# Designing an antibody Fv against a fasciclin domain-containing protein from Ilumatobacter sp.

Target (residues unprefixed): ATNPDAELTAFLPTDAAFRRLVYEISGQWIRSEAEVFAAVVGLGVETVGNVLAYHVVPAKISYRDALASNGATIPTLLDGATLDVKVKRFFWFRYVQLVDADTNDRDARVVRPNIGGEAANGFAHGINRVMRPIDLP

Starting Fv (heavy chain H: and light chain L:, each numbered sequentially): VH: QVQLVQSGAEVQKPGASVKVSCKASGYPFTMPGANWVRQATGQGLEWMGWMNLYIDEAGYAQKFQGRVTLTRNTSISTAYMELTSLRSEDTAVYYCATPDFDEDKDEYTKLYWGQGTLVTVSS VL: DIQLTQSPSSLSASVGDSVTITCRASQGIGKDLAWYQQRPGKVPEVLIYAASTLYSGVPSRFSGSGSGTDFTLTISSLQPEDVATYYCQKDDDSSQTFGQGTRLEIK

Computed backbone of the complex, before any changes:
Amino acid sequence: ATNPDAELTAFLPTDAAFRRLVYEISGQWIRSEAEVFAAVVGLGVETVGNVLAYHVVPAKISYRDALASNGATIPTLLDGATLDVKVKRFFWFRYVQLVDADTNDRDARVVRPNIGGEAANGFAHGINRVMRPIDLP
Amino acid sequence: QVQLVQSGAEVQKPGASVKVSCKASGYPFTMPGANWVRQATGQGLEWMGWMNLYIDEAGYAQKFQGRVTLTRNTSISTAYMELTSLRSEDTAVYYCATPDFDEDKDEYTKLYWGQGTLVTVSS
Amino acid sequence: DIQLTQSPSSLSASVGDSVTITCRASQGIGKDLAWYQQRPGKVPEVLIYAASTLYSGVPSRFSGSGSGTDFTLTISSLQPEDVATYYCQKDDDSSQTFGQGTRLEIK
Repeated sequence: ATNPDAELTAFLPTDAAFRRLVYEISGQWIRSEAEVFAAVVGLGVETVGNVLAYHVVPAKISYRDALASNGATIPTLLDGATLDVKVKRFFWFRYVQLVDADTNDRDARVVRPNIGGEAANGFAHGINRVMRPIDLP
Repeated sequence: QVQLVQSGAEVQKPGASVKVSCKASGYPFTMPGANWVRQATGQGLEWMGWMNLYIDEAGYAQKFQGRVTLTRNTSISTAYMELTSLRSEDTAVYYCATPDFDEDKDEYTKLYWGQGTLVTVSS
Repeated sequence: DIQLTQSPSSLSASVGDSVTITCRASQGIGKDLAWYQQRPGKVPEVLIYAASTLYSGVPSRFSGSGSGTDFTLTISSLQPEDVATYYCQKDDDSSQTFGQGTRLEIK
């Protein structure tokens, strides 16, 4: 976990993605960032930890790599949990969605690719939804 | 609502260059790409190029290779088209277009066009 | 480069008529073809993409068909507001080409 040569890719939900998660769980739109954070922490340490690990992939994946990988199944740092890469097209434009284990939610879409550019051992990408390793209420 | 606003009309001499901007508003994020098309008065549509603003990559029509450069400034959600070595036949309205995401359908299903920028090349 | 050739270059028809416009690609392009309408003085607007998928908000009297090299746009029950120039476009992500256009008038 602290290996400096490890290659990682993080899929980072936006603030809006977390508000949406809280709304889907609680039925309430919460504007305060502090209250959203409290609600997320309220899911429990184990659940939060599993969700965080699910958003990290032990490979260096640029947005260009993801666009070339339609149909791929990629492992996450959550043991036994994977994501599927789905590349869709509208006219000349292609974009990336990530299919999570929760069949009841919509797929996450990469909305801020390559945050901060290429790092020596990884990439980060902004996504519009929190990915779920299990069905949540 | 999503809007694309292009820079104003330009008058240029042969041999000069022009840079047309295309700024997106109404998005919570930077627009994902910009397509560039031109139309001379009374003529058909002509593709110039497209740019993926997410990965800073552009593709160009063969006719314009070497004369057109597509660039971006993601902090202000703006795409640029620069055309060099202008000729009288480059007189045209230049359009940008971008896809937009439909939150209800969870897909890109919309294509918005800018209002057009008239570029006139005269001696 | 792939070329798109539209037929006819122009046509004239009456309100209520059914008209067809064809677009032929110089090489096979699968279903990567879109149709646009440009009314006089207006920006181009999408009608059809992926050869046959109707763009949101476009009346159902517009339809598209074809694959490979031969494509058609059909306007059933022509209306006065359909006066426009129609363009086909190769709509894939490698390169794009427009047809030369077909001008439709109401007689």

All structures and effects on binding are computed predictions, not measurements.

## H:proline 28 to threonine and H:phenylalanine 29 to tyrosine

In CDR-H1, H:Pro28 makes no steady contact, while H:Phe29 packs against Thr14, Val111 and Arg112. The changed design is expected to be a stronger binder and becomes the working design. H:Thr28 grazes Arg112, and H:Tyr29 keeps only Val111. These sparser contacts do not explain the gain, and neither change can be credited alone.

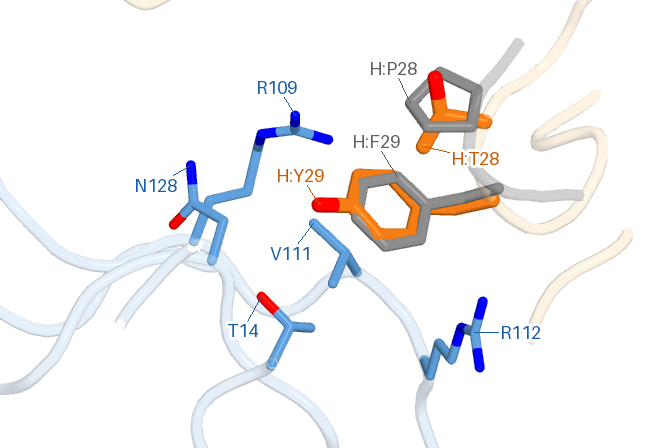
H:Tyr29 and H:Thr28 near Thr14, Val111 and Arg112, with old side chains gray, new ones orange and target residues blue. The close-ups each come from a single predicted structure, whose polar contacts are dashed; the text counts only contacts that most of the models share.

## H:threonine 98 to tryptophan and H:glutamate 103 to aspartate

In CDR-H3, H:Thr98 brushes Trp92, and H:Glu103 forms a salt bridge with Arg109 and a backbone hydrogen bond to Arg106. A weaker binder is expected, so both changes are dropped. H:Asp103 preserves those interactions and also reaches Arg129, whereas H:Trp98 finds no stable partner. Its bulk may disturb the base of the loop.

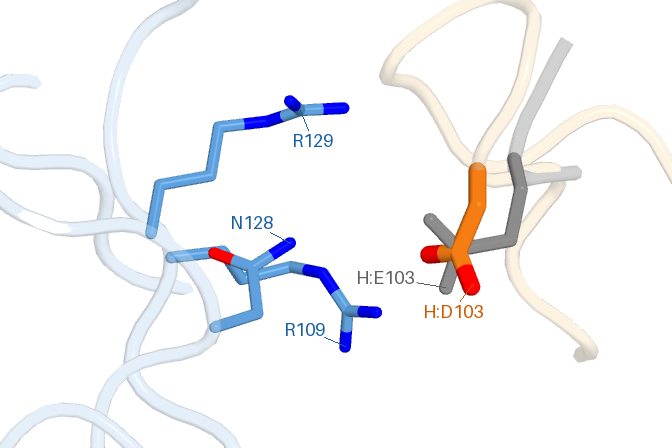
The change to H:Asp103, with Arg109, Asn128 and Arg129.

## L:tyrosine 49 to isoleucine and L:aspartate 93 to glycine

Framework residue L:Tyr49 rests on Phe90 and Phe91. In CDR-L3, L:Asp93 touches Arg89 and pairs with Arg94. Predicted binding is essentially unchanged, and the working design stays. L:Ile49 holds only Phe91, and L:Gly93 gives up the salt bridge. A new one between L:Asp91 and Arg89 may compensate.

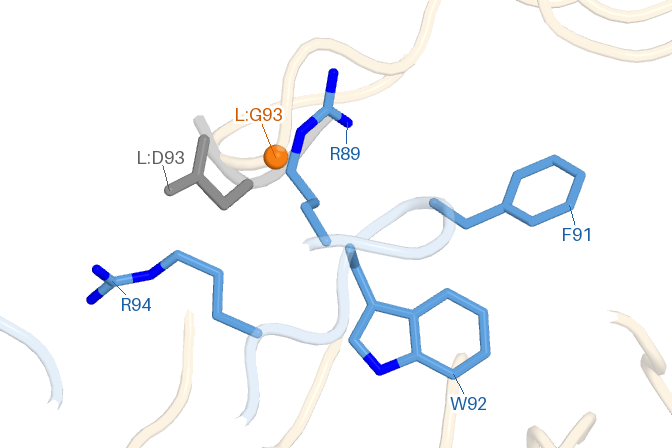
The change to L:Gly93, with Arg89, Phe91, Trp92 and Arg94.

## L:aspartate 91 to glutamate and L:aspartate 92 to lysine

L:Asp91 packs on Phe91 and hydrogen-bonds with Arg89 and Trp92, while L:Asp92 only skims these residues. This design is expected to be a weaker binder and is set aside. L:Glu91 loses the hydrogen bonds, and L:Lys92 puts a positive charge beside Arg89, making repulsion a plausible cause.

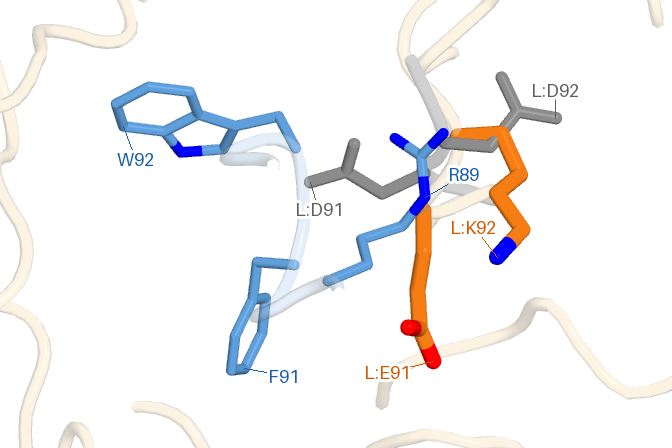
The changes to L:Glu91 and L:Lys92, with Arg89, Phe91 and Trp92.

## H:tyrosine 54 to lysine and H:proline 99 to tyrosine

H:Tyr54 in CDR-H2 lies against Tyr63, Phe93 and Pro113, and H:Pro99 in CDR-H3 against Phe90, Trp92 and Phe93. The result is expected to be a much weaker binder and is discarded. H:Lys54 bonds to the Val111 backbone but leaves both aromatic partners. H:Tyr99 keeps proline's contacts, though it may loosen or crowd the loop. Either change could be responsible.

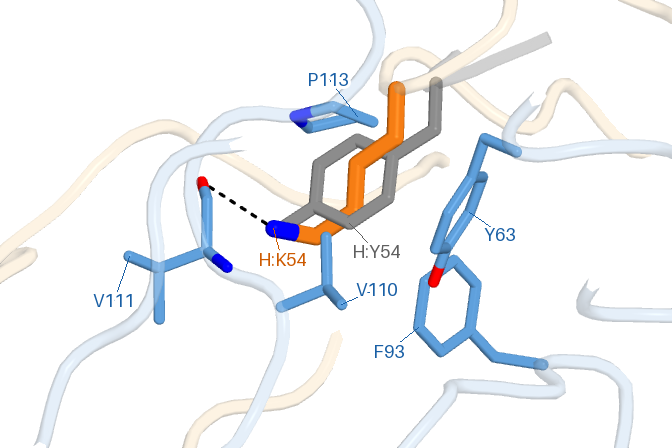
The change to H:Lys54, with Tyr63, Phe93, Val111 and Pro113.

## H:proline 32 to tyrosine and L:aspartate 91 to threonine

H:Pro32 in CDR-H1 touches Phe93, and L:Asp91 engages Arg89, Phe91 and Trp92. The design is expected to bind about as well as before and is not adopted. H:Tyr32 adds Tyr63 and a hydrogen bond to the Arg94 backbone. L:Thr91 loses Arg89, and H:Glu103 releases Arg106 and Arg109, so gains and losses may cancel.

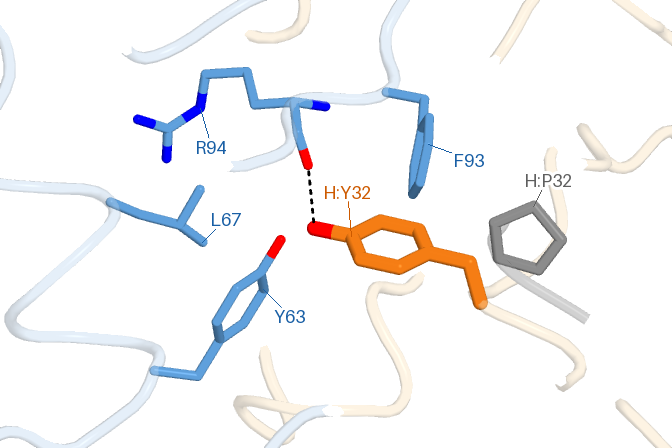
The change to H:Tyr32, with Tyr63, Phe93 and Arg94.

## H:asparagine 52 to serine and H:tyrosine 54 to phenylalanine

Both CDR-H2 residues contact Phe93, and H:Tyr54 also meets Tyr63 and Pro113. Neither a stronger nor a weaker binder is expected, and the working design stands. H:Ser52 loses contact, but H:Phe54 retains tyrosine's packing, suggesting that the ring matters more here than the hydroxyl.

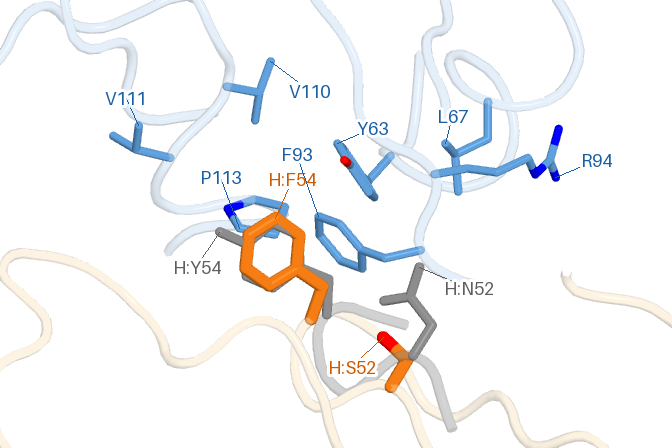
The changes to H:Phe54 and H:Ser52, with Tyr63, Phe93 and Pro113.

## H:leucine 53 to asparagine and H:lysine 105 to serine

Neither H:Leu53 in CDR-H2 nor H:Lys105 in CDR-H3 steadily touches the target. Together the changes are expected to give a stronger binder, which becomes the working design. H:Asn53 remains off the interface, and H:Ser105 just reaches Arg106. H:Tyr54 gains a hydrogen bond to the Val111 backbone and H:Phe101 packs on Val111 and Asn128, although H:Glu103 loses Arg106 and Arg109. Removing a positive charge near these arginines may help.

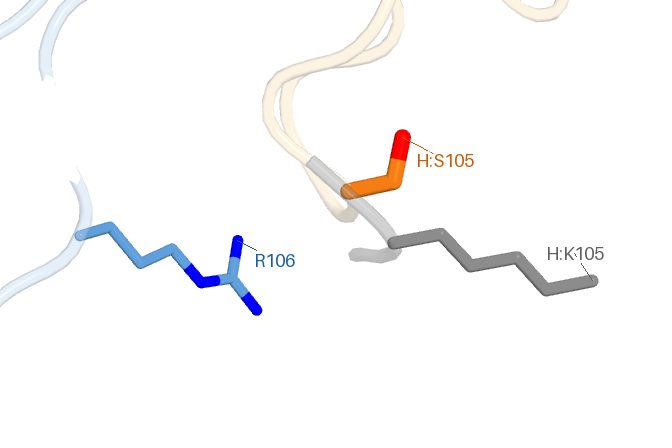
The change to H:Ser105, with Arg106.

## H:lysine 110 to phenylalanine and L:aspartate 93 to glutamate

H:Lys110 in CDR-H3 lightly touches Phe90, while L:Asp93 now rests on Trp92 and pairs with Arg94. The design is expected to be a stronger binder, and both changes are carried forward. H:Phe110 still only grazes Phe90, and L:Glu93 keeps Trp92 and the salt bridge. The contacts offer little explanation, though shedding another lysine may suit this arginine-rich site.

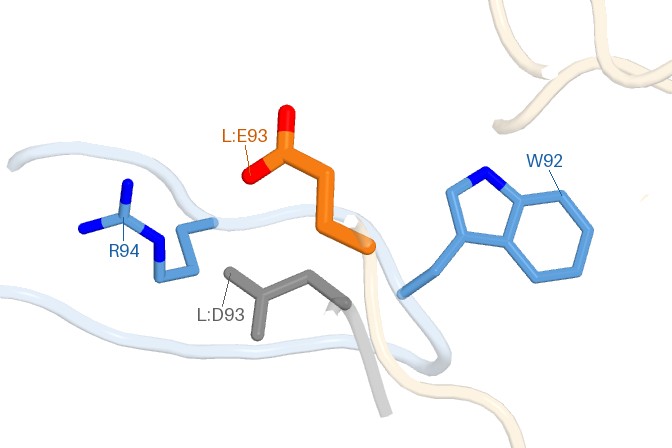
The change to L:Glu93, with Trp92 and Arg94.

## L:aspartate 91 to tyrosine and L:aspartate 92 to glycine

L:Asp91 now forms a salt bridge with Arg89, besides contacting Phe91 and Trp92; L:Asp92 remains peripheral. Expected binding stays about level, so the working design is retained. L:Tyr91 packs against Phe91 and Trp92, and L:Gly92 brushes Trp92. Aromatic packing may offset the lost polar bonds.

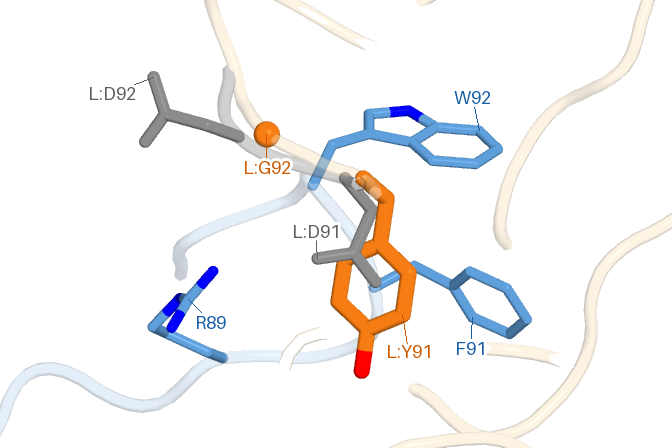
The changes to L:Tyr91 and L:Gly92, with Arg89, Phe91 and Trp92.

## H:tyrosine 108 to phenylalanine and H:leucine 111 to asparagine

In CDR-H3, H:Tyr108 packs against Phe90, Phe93 and Tyr95, and H:Leu111 against Phe90, Phe91 and Trp92. The pair is expected to make a weaker binder and is dropped. H:Phe108 preserves its contacts and adds Arg109, but H:Asn111 keeps only Phe90. A polar amide probably suits these aromatic rings poorly.

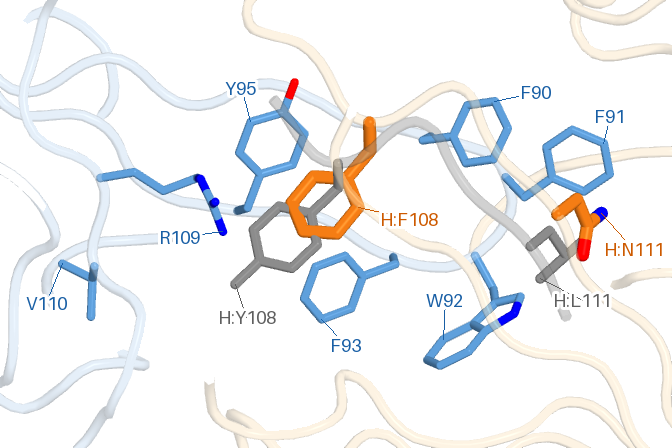
The changes to H:Phe108 and H:Asn111, with Phe90, Phe91, Trp92, Phe93 and Tyr95.

## H:tyrosine 29 to phenylalanine and H:leucine 111 to isoleucine

H:Tyr29 now lies on Val111 and Arg112, and H:Leu111 on Phe90, Phe91 and Trp92. Again a weaker binder is expected, and the working design stays. Both replacements keep their partners, but CDR-H3 loses contacts with Arg20, Asn128 and Arg129. The missing hydroxyl or isoleucine's different branching may subtly shift the loops.

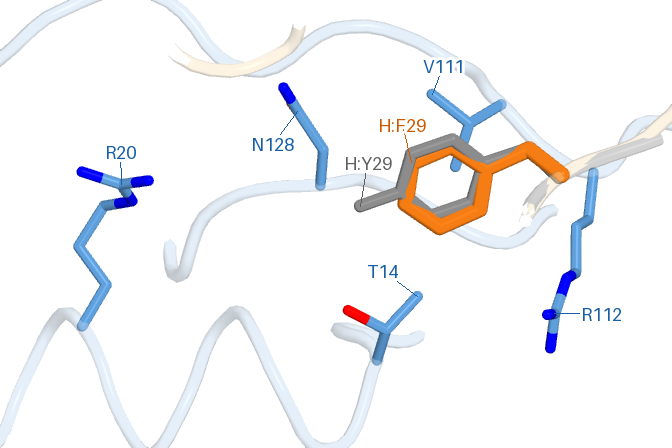
The change to H:Phe29, with Thr14, Val111 and Arg112.

## H:proline 32 to glutamate and H:leucine 111 to isoleucine

H:Pro32 sits on Phe93, and H:Leu111 on Phe90, Phe91 and Trp92. This design is expected to be a far weaker binder and is discarded. H:Ile111 keeps its partners. H:Glu32 retains Phe93 and pairs with Arg109, yet H:Thr28, H:Tyr29 and H:Thr30 lose contacts with Val111 or Arg112. Because the preceding design also carries H:Ile111, glutamate likely accounts for the steeper decline, perhaps by displacing CDR-H1.

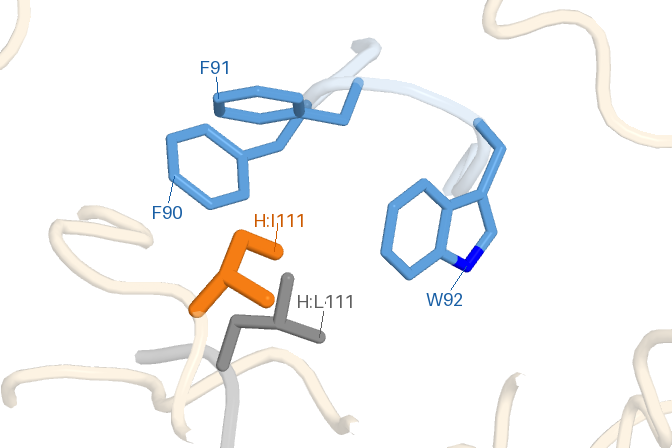
The change to H:Ile111, with Phe90, Phe91 and Trp92.

## H:tyrosine 54 to lysine and H:tyrosine 108 to methionine

H:Tyr54 packs on Tyr63, Phe93 and Pro113 and bonds to the Val111 backbone. H:Tyr108 contacts Phe90, Phe93 and Tyr95. The expectation is a weaker binder, and neither change is kept. Both new side chains retain their packing partners, but the Val111 bond disappears, as do CDR-H1 contacts with Val111 and Arg112. Flexible chains may support this surface less well than rings.

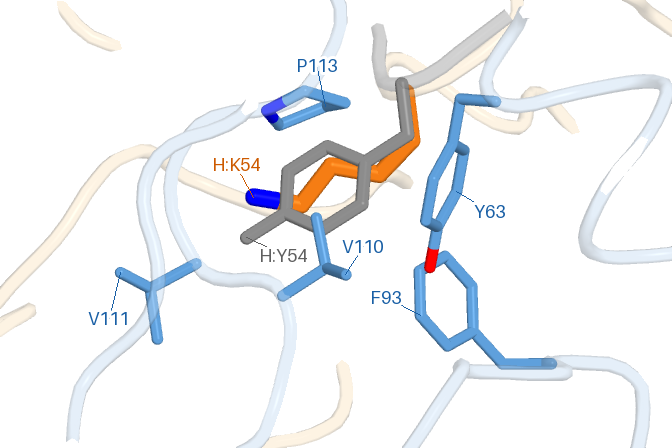
The change to H:Lys54, with Tyr63, Phe93, Val111 and Pro113.

## The resulting design

The best design carries H:Thr28, H:Tyr29, H:Asn53, H:Ser105, H:Phe110 and L:Glu93. It is expected to be a much stronger binder than the starting Fv, and its interface is modelled with confidence.

Final sequence: VH: QVQLVQSGAEVQKPGASVKVSCKASGYTYTMPGANWVRQATGQGLEWMGWMNNYIDEAGYAQKFQGRVTLTRNTSISTAYMELTSLRSEDTAVYYCATPDFDEDSDEYTFLYWGQGTLVTVSS VL: DIQLTQSPSSLSASVGDSVTITCRASQGIGKDLAWYQQRPGKVPEVLIYAASTLYSGVPSRFSGSGSGTDFTLTISSLQPEDVATYYCQKDDESSQTFGQGTRLEIK

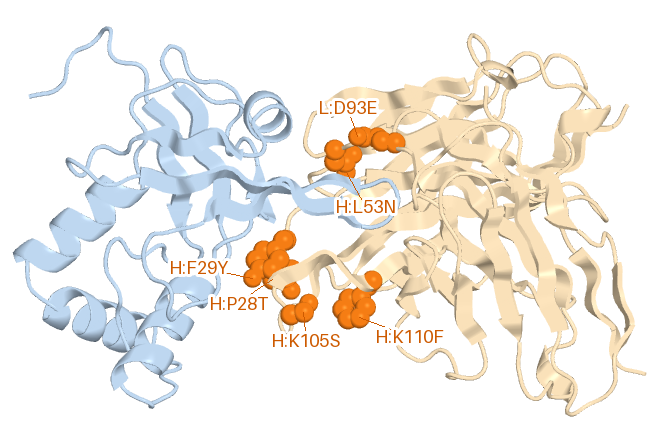
The final complex, with the target pale blue, the binder pale orange and side chains that differ from the start as orange spheres.

## What the predictions favor

The predictions favor hydrophobic cover for the target's aromatic stretch from Phe90 to Phe93, supplied by H:Trp50, H:Pro99, H:Tyr108, H:Leu111 and L:Tyr49. They also favor an aromatic ring at H:54 against Tyr63 and Pro113, with H:Thr28, H:Tyr29 and H:Thr30 lying along Val111 to Pro113.

Around this core, acidic residues meet the target's positive charges: H:Glu57 at Arg64, H:Asp106 at Arg106 and Arg129, H:Glu107 at Lys88 and Arg109, L:Asp32 and L:Asp91 at Arg89, and L:Glu93 at Arg94. Some appear dispensable, since designs without the acid at L:91 or L:93 can hold level.

Because every change is tested in a pair, the cautions are inferences. The predictions disfavor lysine at H:54 or L:92, glutamate at H:32, bulky rings at H:98 or H:99, and replacing H:Leu111, even with isoleucine. An added salt bridge appears to be a poor trade if it unsettles the neighboring loop.